The target was adenosylmethionine decarboxylase from Gammaproteobacteria, an enzyme of polyamine synthesis. The site was a largely helical surface bordered by loops.

Target sequence: MMSKQKPSGVSSTDDYFLIKDGVEYSGAHLLIDLWGASRLDDRPYIEEVLKHCVTACHATLLHIHLHQFSESGGISGVAVLAESHISVHTWPERNYAAFDVFMCGAATPSNAPAVLNKAFRPSELKVKEVLRGYKEDG

Starting antibody Fv: VH: QVQLVQSGAEVKKPGASVKVSCKASGYTFTGYDMEWVRQAPRQGLEWMGEIGYKSGNARLNQKFKDRVTMTRDTSTSTVYMELSSLRSEDTAVYYCARFDLSTYLDYWGQGTLVTVSS VL: DIVMTQTPLSLSVTPGQPASISCRSSQSLDMSERYTFLYWYLHKPGQPPQLLIYEASNRASGVPDRFSGSGSGTDFTLKISRVEAEDVGVYYCMQGLKIPPTFGGGTKVEIK

Residues are numbered sequentially along each chain shown, without an antibody numbering scheme. All structures and outcomes here were computed, and none was measured.

In the starting complex, heavy-chain D33, E35 and E50 formed salt bridges with target R121, while heavy-chain F99 lay against it. The light chain's first binding loop covered the target helix around A114 and K118.

## Round 1: heavy-chain 52

The replacement was G to F at heavy-chain position 52, where glycine had made no lasting contact. For this variant, predicted affinity rose relative to the starting design, and it became the current lead. The new ring rested against target S38, probably filling space that glycine, with no side chain, had left open.

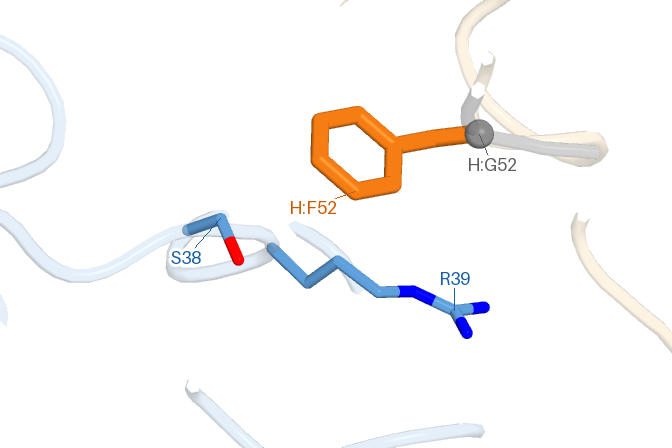
G (gray) to F (orange) at heavy-chain position 52, with target S38 and R39 in blue. Here and below, any dashes link polar atoms that lie close in one sampled model; only those that persist from model to model count as bonds in the text.

## Round 2: light-chain 96

G to A at light-chain position 96 altered a residue that grazed target N117. Set against the current lead, the variant was predicted to bind more weakly and was dropped. Alanine made the same marginal contact, so the contacts did not explain the loss. The loop may have needed glycine's small size or backbone freedom.

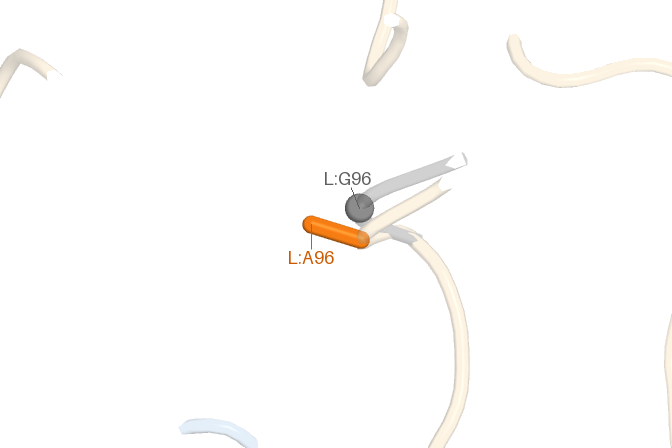
G to A at light-chain position 96, with no target residue near enough to be drawn.

## Round 3: heavy-chain 33 and 102

This round combined two heavy-chain replacements, D to S at position 33 and S to E at position 102. The aspartate had formed a salt bridge with target R39, and the serine a backbone hydrogen bond with target K118. With both made, recognition was expected to continue about unaltered, and the current lead stayed.

Both bonds gave way to faint contacts, while heavy-chain K54 gained a salt bridge with target D42, which may have offset the losses.

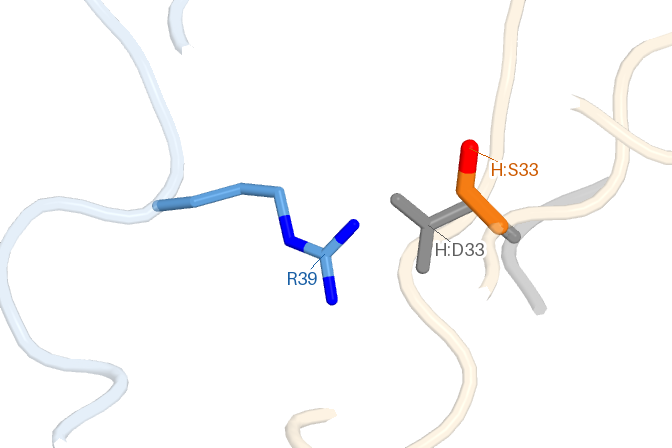
D to S at heavy-chain position 33, with target R39.

## Round 4: light-chain 97

L to V at light-chain position 97 changed a residue whose backbone hydrogen-bonded to target N117. Introducing valine decreased predicted affinity, and it was not kept.

The backbone bond survived. Elsewhere, heavy-chain Y104 engaged target R121 and light-chain S32 bonded to target N111, while heavy-chain R59 lost a hydrogen bond to target S38. These mixed changes gave no clear cause, though valine's branching next to the backbone may have strained the loop.

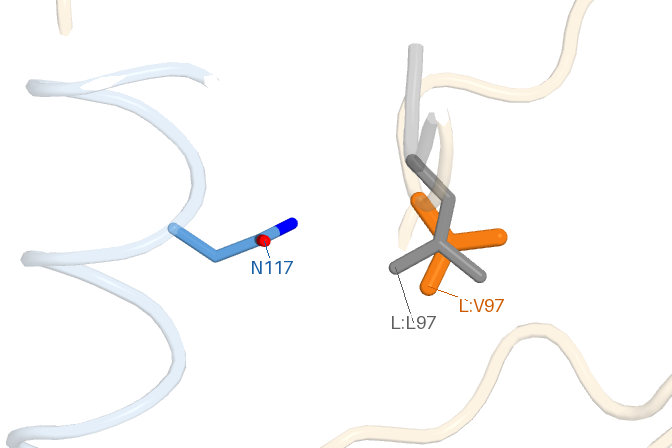
L to V at light-chain position 97, with target N117.

## Round 5: light-chain 39

Y to D at light-chain position 39 replaced a ring that just reached target K118. Predicted affinity fell relative to the current lead, which was retained.

Aspartate found no stable partner and the antibody shifted, bringing light-chain M31 to target L125 and light-chain F37 and G96 to target N117. Tyrosine probably supported the surrounding loops in a way that a short, charged side chain could not.

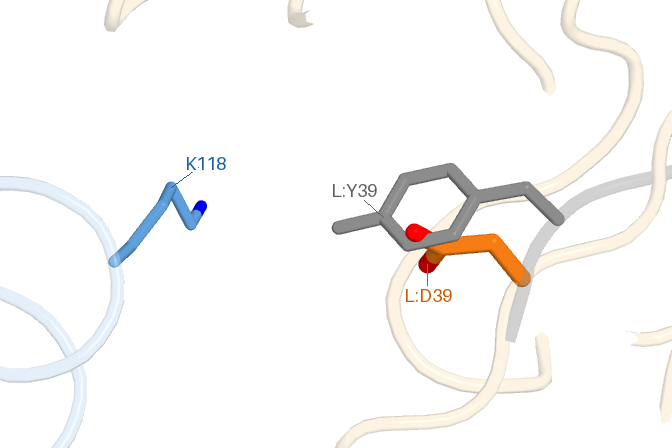
Y to D at light-chain position 39, with target K118.

## Round 6: heavy-chain 99 and light-chain 32

F to R at heavy-chain position 99 came with S to L at light-chain position 32. The phenylalanine had lain against target R121, and the serine had skimmed target S110, N111 and A114. Compared with the current lead, the variant was predicted to bind far more weakly and was discarded.

The arginine hydrogen-bonded to the backbone of target K118 but put positive charge beside target R39 and R121. The leucine contacted target P113 and V127. Charge repulsion seemed the likeliest cause, although neither replacement was tested alone.

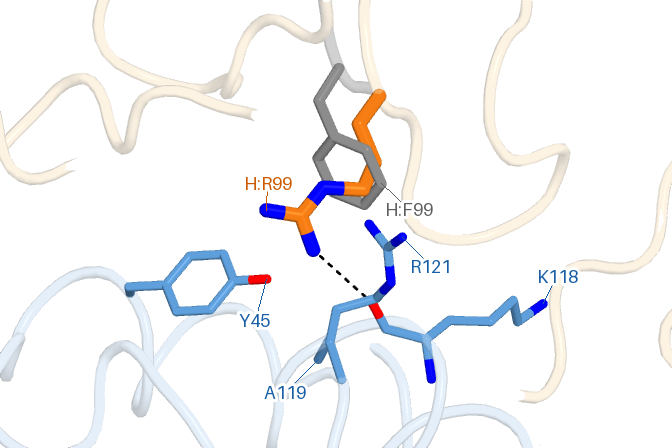
F to R at heavy-chain position 99, with target Y45, K118, A119 and R121.

## Round 7: light-chain 32

S to T at light-chain position 32 changed the same serine, loosely placed beside target S110, N111 and A114. With threonine there, recognition was expected to deteriorate, so serine stayed. Threonine only brushed target S110 and N111, and heavy-chain Y104 gained contact with target R121. Neither change clearly accounted for the result.

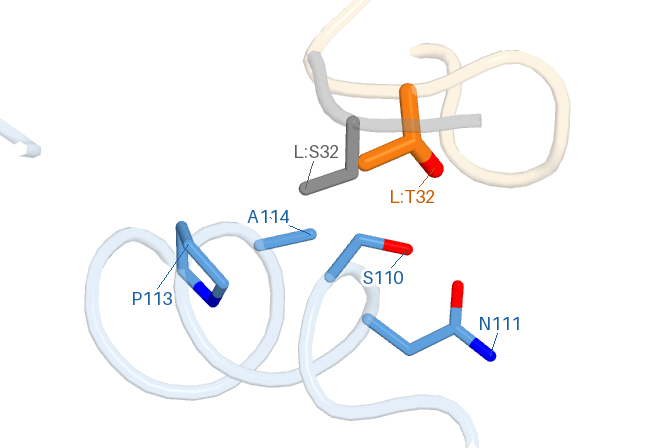
S to T at light-chain position 32, with target S110, N111, P113 and A114.

## Round 8: light-chain 97

L to Y at light-chain position 97 revisited the residue bonded through its backbone to target N117. Introducing tyrosine left predicted affinity essentially unchanged, and leucine was retained. The bond again persisted. Tolerance of so large a ring suggested that valine's difficulty had come from its particular shape.

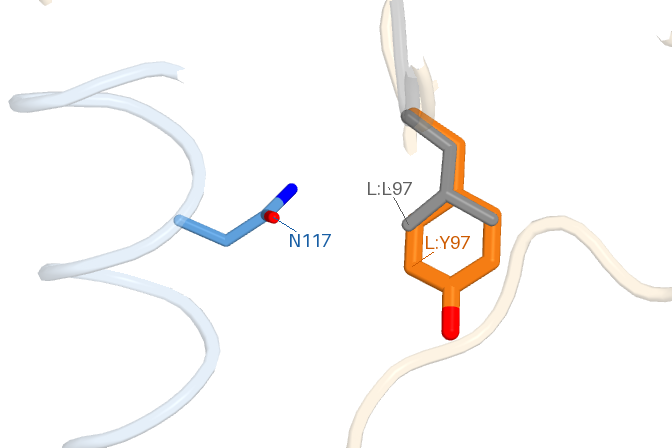
L to Y at light-chain position 97, with target N117.

## Round 9: heavy-chain 104 and light-chain 34

Y to D at heavy-chain position 104 was paired with R to E at light-chain position 34. In the current lead, the tyrosine scarcely reached target R121 and the arginine had no consistent partner. Predicted affinity rose for this variant, and both replacements were carried forward.

Heavy-chain D104 formed salt bridges with target K118 and R121, and light-chain E34 hydrogen-bonded to target H58 and N111. In the light chain, S32 also bonded to target N111 and Y39 to target K118, while E55 lost its bridge to that lysine. The added negative charge probably suited this basic surface, but the credit could not be divided between the replacements.

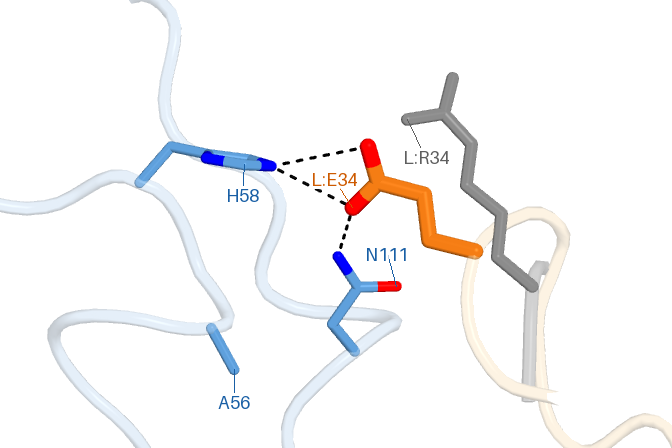
R to E at light-chain position 34, with target A56, H58 and N111.

## Round 10: light-chain 32

S to T at light-chain position 32 was repeated, now with the serine lying against target N111 and hydrogen-bonded to it. Against the current lead, the variant was modelled as the weaker binder and set aside.

Threonine lost that bond. Heavy-chain F52 also left target S38, and heavy-chain D104 lost its bridge to target K118. Both threonine results suggested that the extra methyl group fitted this loop poorly.

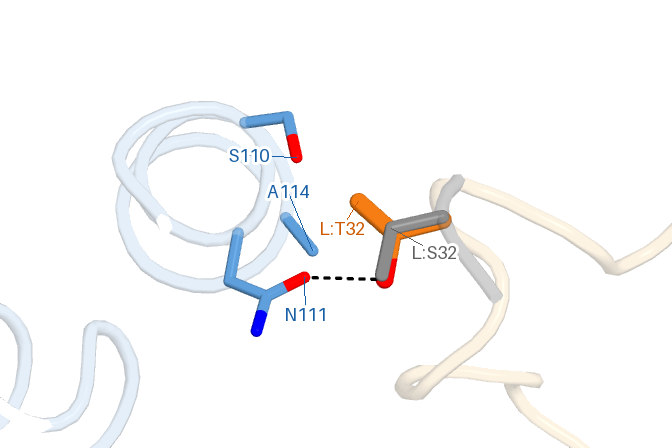
S to T at light-chain position 32, with target S110, N111 and A114.

## Round 11: heavy-chain 99 and light-chain 96

F to Q at heavy-chain position 99 accompanied G to E at light-chain position 96. The ring had rested on target K118 and R121, and the glycine backbone had bonded to that lysine. With the pair in place, predicted recognition deteriorated, and neither was kept.

Glutamate gained a salt bridge with target R121, but glutamine made only glancing contacts, and target K118 lost its hydrogen bonds to light-chain positions 96 and 39. Losing the ring, the glycine or both apparently outweighed the new charge pair.

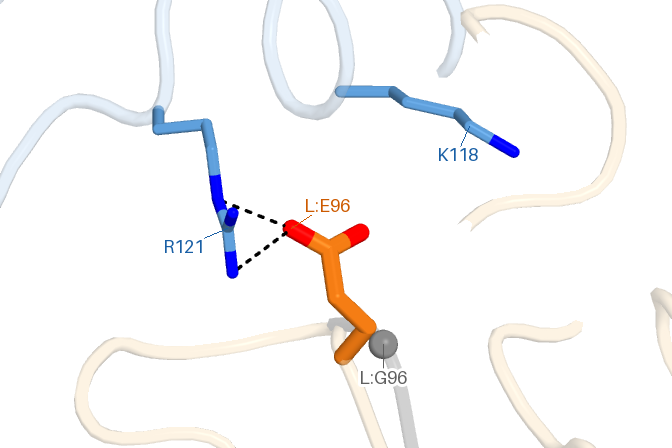
G to E at light-chain position 96, with target K118 and R121.

## Round 12: heavy-chain 53

Y to R at heavy-chain position 53 replaced a tyrosine that by then had no settled contact. Introducing arginine increased predicted affinity, and the variant became the current lead.

The arginine formed a salt bridge with target D42 and lay against target Y45. Heavy-chain E50 also paired with target R39, and heavy-chain L101 reached target V49. A long, positive side chain probably suited this acidic edge of the site.

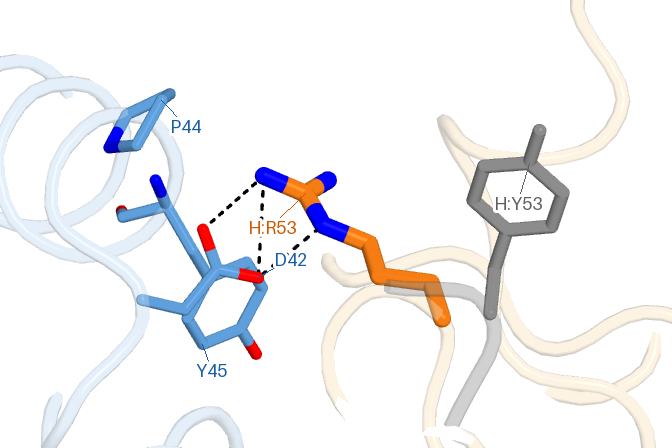
Y to R at heavy-chain position 53, with target D42, P44 and Y45.

## Round 13: heavy-chain 101

L to M at heavy-chain position 101 changed a side chain nestled among target V49, H52, K118 and A119. Predicted affinity stayed about level with the current lead, which kept leucine. Methionine traded target K118 for Y45 and E48 and held the other contacts, suggesting that either hydrophobic residue could cover this patch.

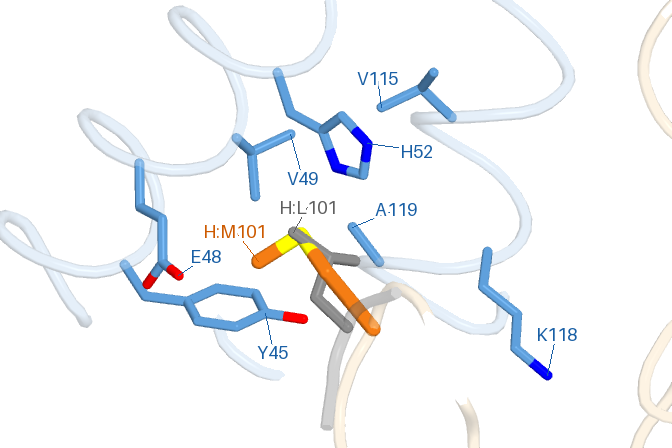
L to M at heavy-chain position 101, with target residues including Y45, E48, V49, H52 and A119.

## Round 14: heavy-chain 53

R to K at heavy-chain position 53 exchanged the arginine that engaged target D42 and Y45. The variant and the current lead were predicted to bind about equally, and arginine stayed.

Lysine remained against target Y45 but bridged to target E48, while nearby heavy-chain contacts with target S38, R39 and D42 lapsed. Positive charge seemed to matter more than which acid received it.

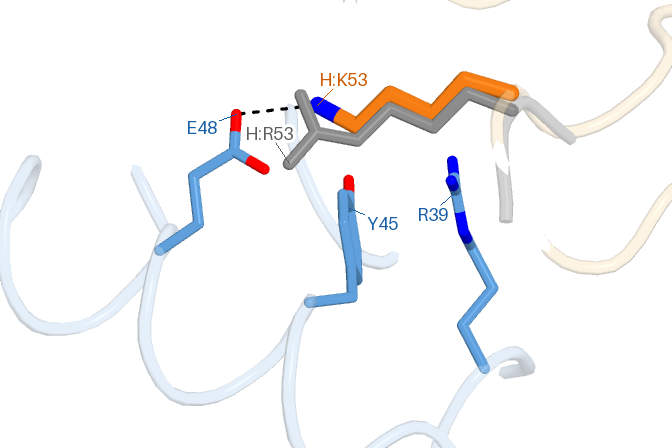
R to K at heavy-chain position 53, with the old binder laid onto the new pose beside target R39, Y45 and E48.

## Round 15: light-chain 37

F to I at light-chain position 37 replaced a ring lying over target A114 and K118. Recognition was expected to remain much the same, and the replacement was not adopted.

Isoleucine only grazed target A114. Target K118 lost its bridge to heavy-chain D104 but gained backbone hydrogen bonds with heavy-chain L101 and S102, a rearrangement that may have compensated.

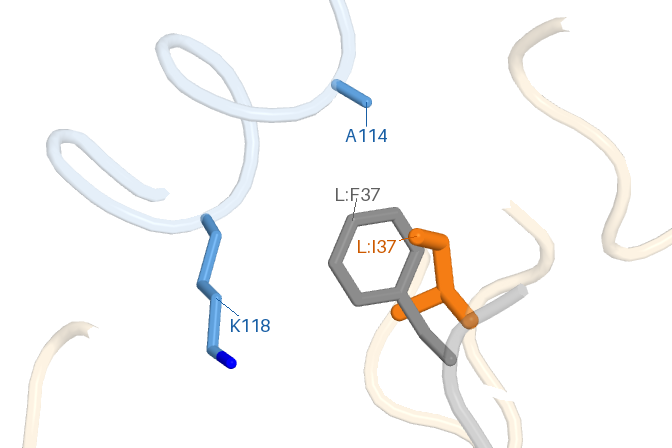
F to I at light-chain position 37, with target A114 and K118.

## Round 16: heavy-chain 33 and 104

The heavy chain received D to E at position 33 and D to K at position 104. The first aspartate had bridged to target R39, and the second to target K118 and R121. Introducing the pair greatly decreased predicted affinity, and the current lead stood.

Glutamate preserved its bridge, whereas lysine lost those at position 104, and packing by heavy-chain F99 and L101 receded. Reversing the charge beside basic target residues was the probable cause, though no variant isolated it.

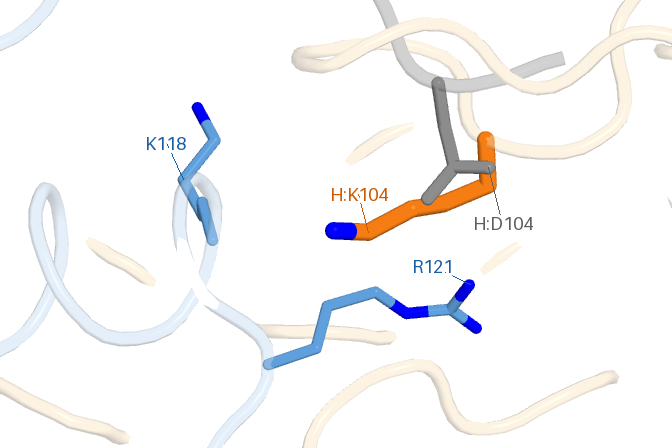
D to K at heavy-chain position 104, with target K118 and R121.

## The resulting design

The best design overall came from round 12 and was predicted to bind far better than the start. It carried heavy-chain F52, R53 and D104 and light-chain E34.

Final sequence: VH: QVQLVQSGAEVKKPGASVKVSCKASGYTFTGYDMEWVRQAPRQGLEWMGEIFRKSGNARLNQKFKDRVTMTRDTSTSTVYMELSSLRSEDTAVYYCARFDLSTDLDYWGQGTLVTVSS VL: DIVMTQTPLSLSVTPGQPASISCRSSQSLDMSEEYTFLYWYLHKPGQPPQLLIYEASNRASGVPDRFSGSGSGTDFTLKISRVEAEDVGVYYCMQGLKIPPTFGGGTKVEIK

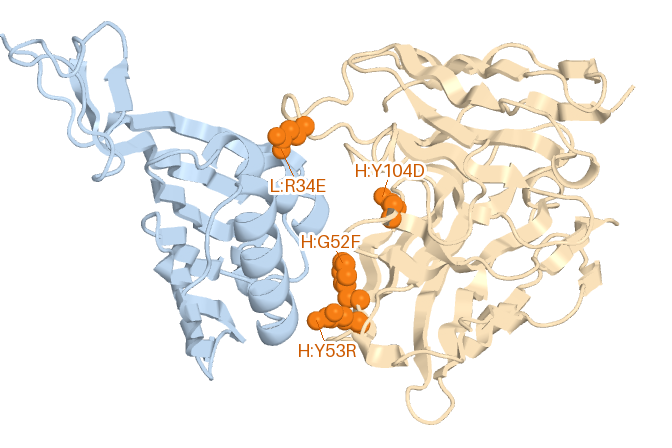
The whole final complex, with the target pale blue, the binder pale orange and side chains that differ from the start as orange spheres.

## What this target wants from a binder

The predictions favored acidic side chains around target R39, K118 and R121, supplied by heavy-chain D33, E35, E50 and D104, with aromatic heavy-chain F99 lying against the same basic residues. Toward target D42 and E48 the preference reversed, and arginine or lysine served at heavy-chain position 53. Phenylalanine suited heavy-chain position 52, and leucine or methionine suited position 101.

In the light chain, the predictions favored small residues at S32 and G96 and tyrosine at position 39. Light-chain E34 supplied hydrogen bonds to target H58 and N111, although it was only assessed alongside heavy-chain D104. Light-chain position 37 tolerated isoleucine, and position 97 tolerated tyrosine.

The predictions argued against threonine at light-chain position 32, aspartate at 39, alanine at 96 and valine at 97. The largest predicted losses, both from paired replacements, came with positive charge at heavy-chain position 99 or 104, facing the target's own basic cluster.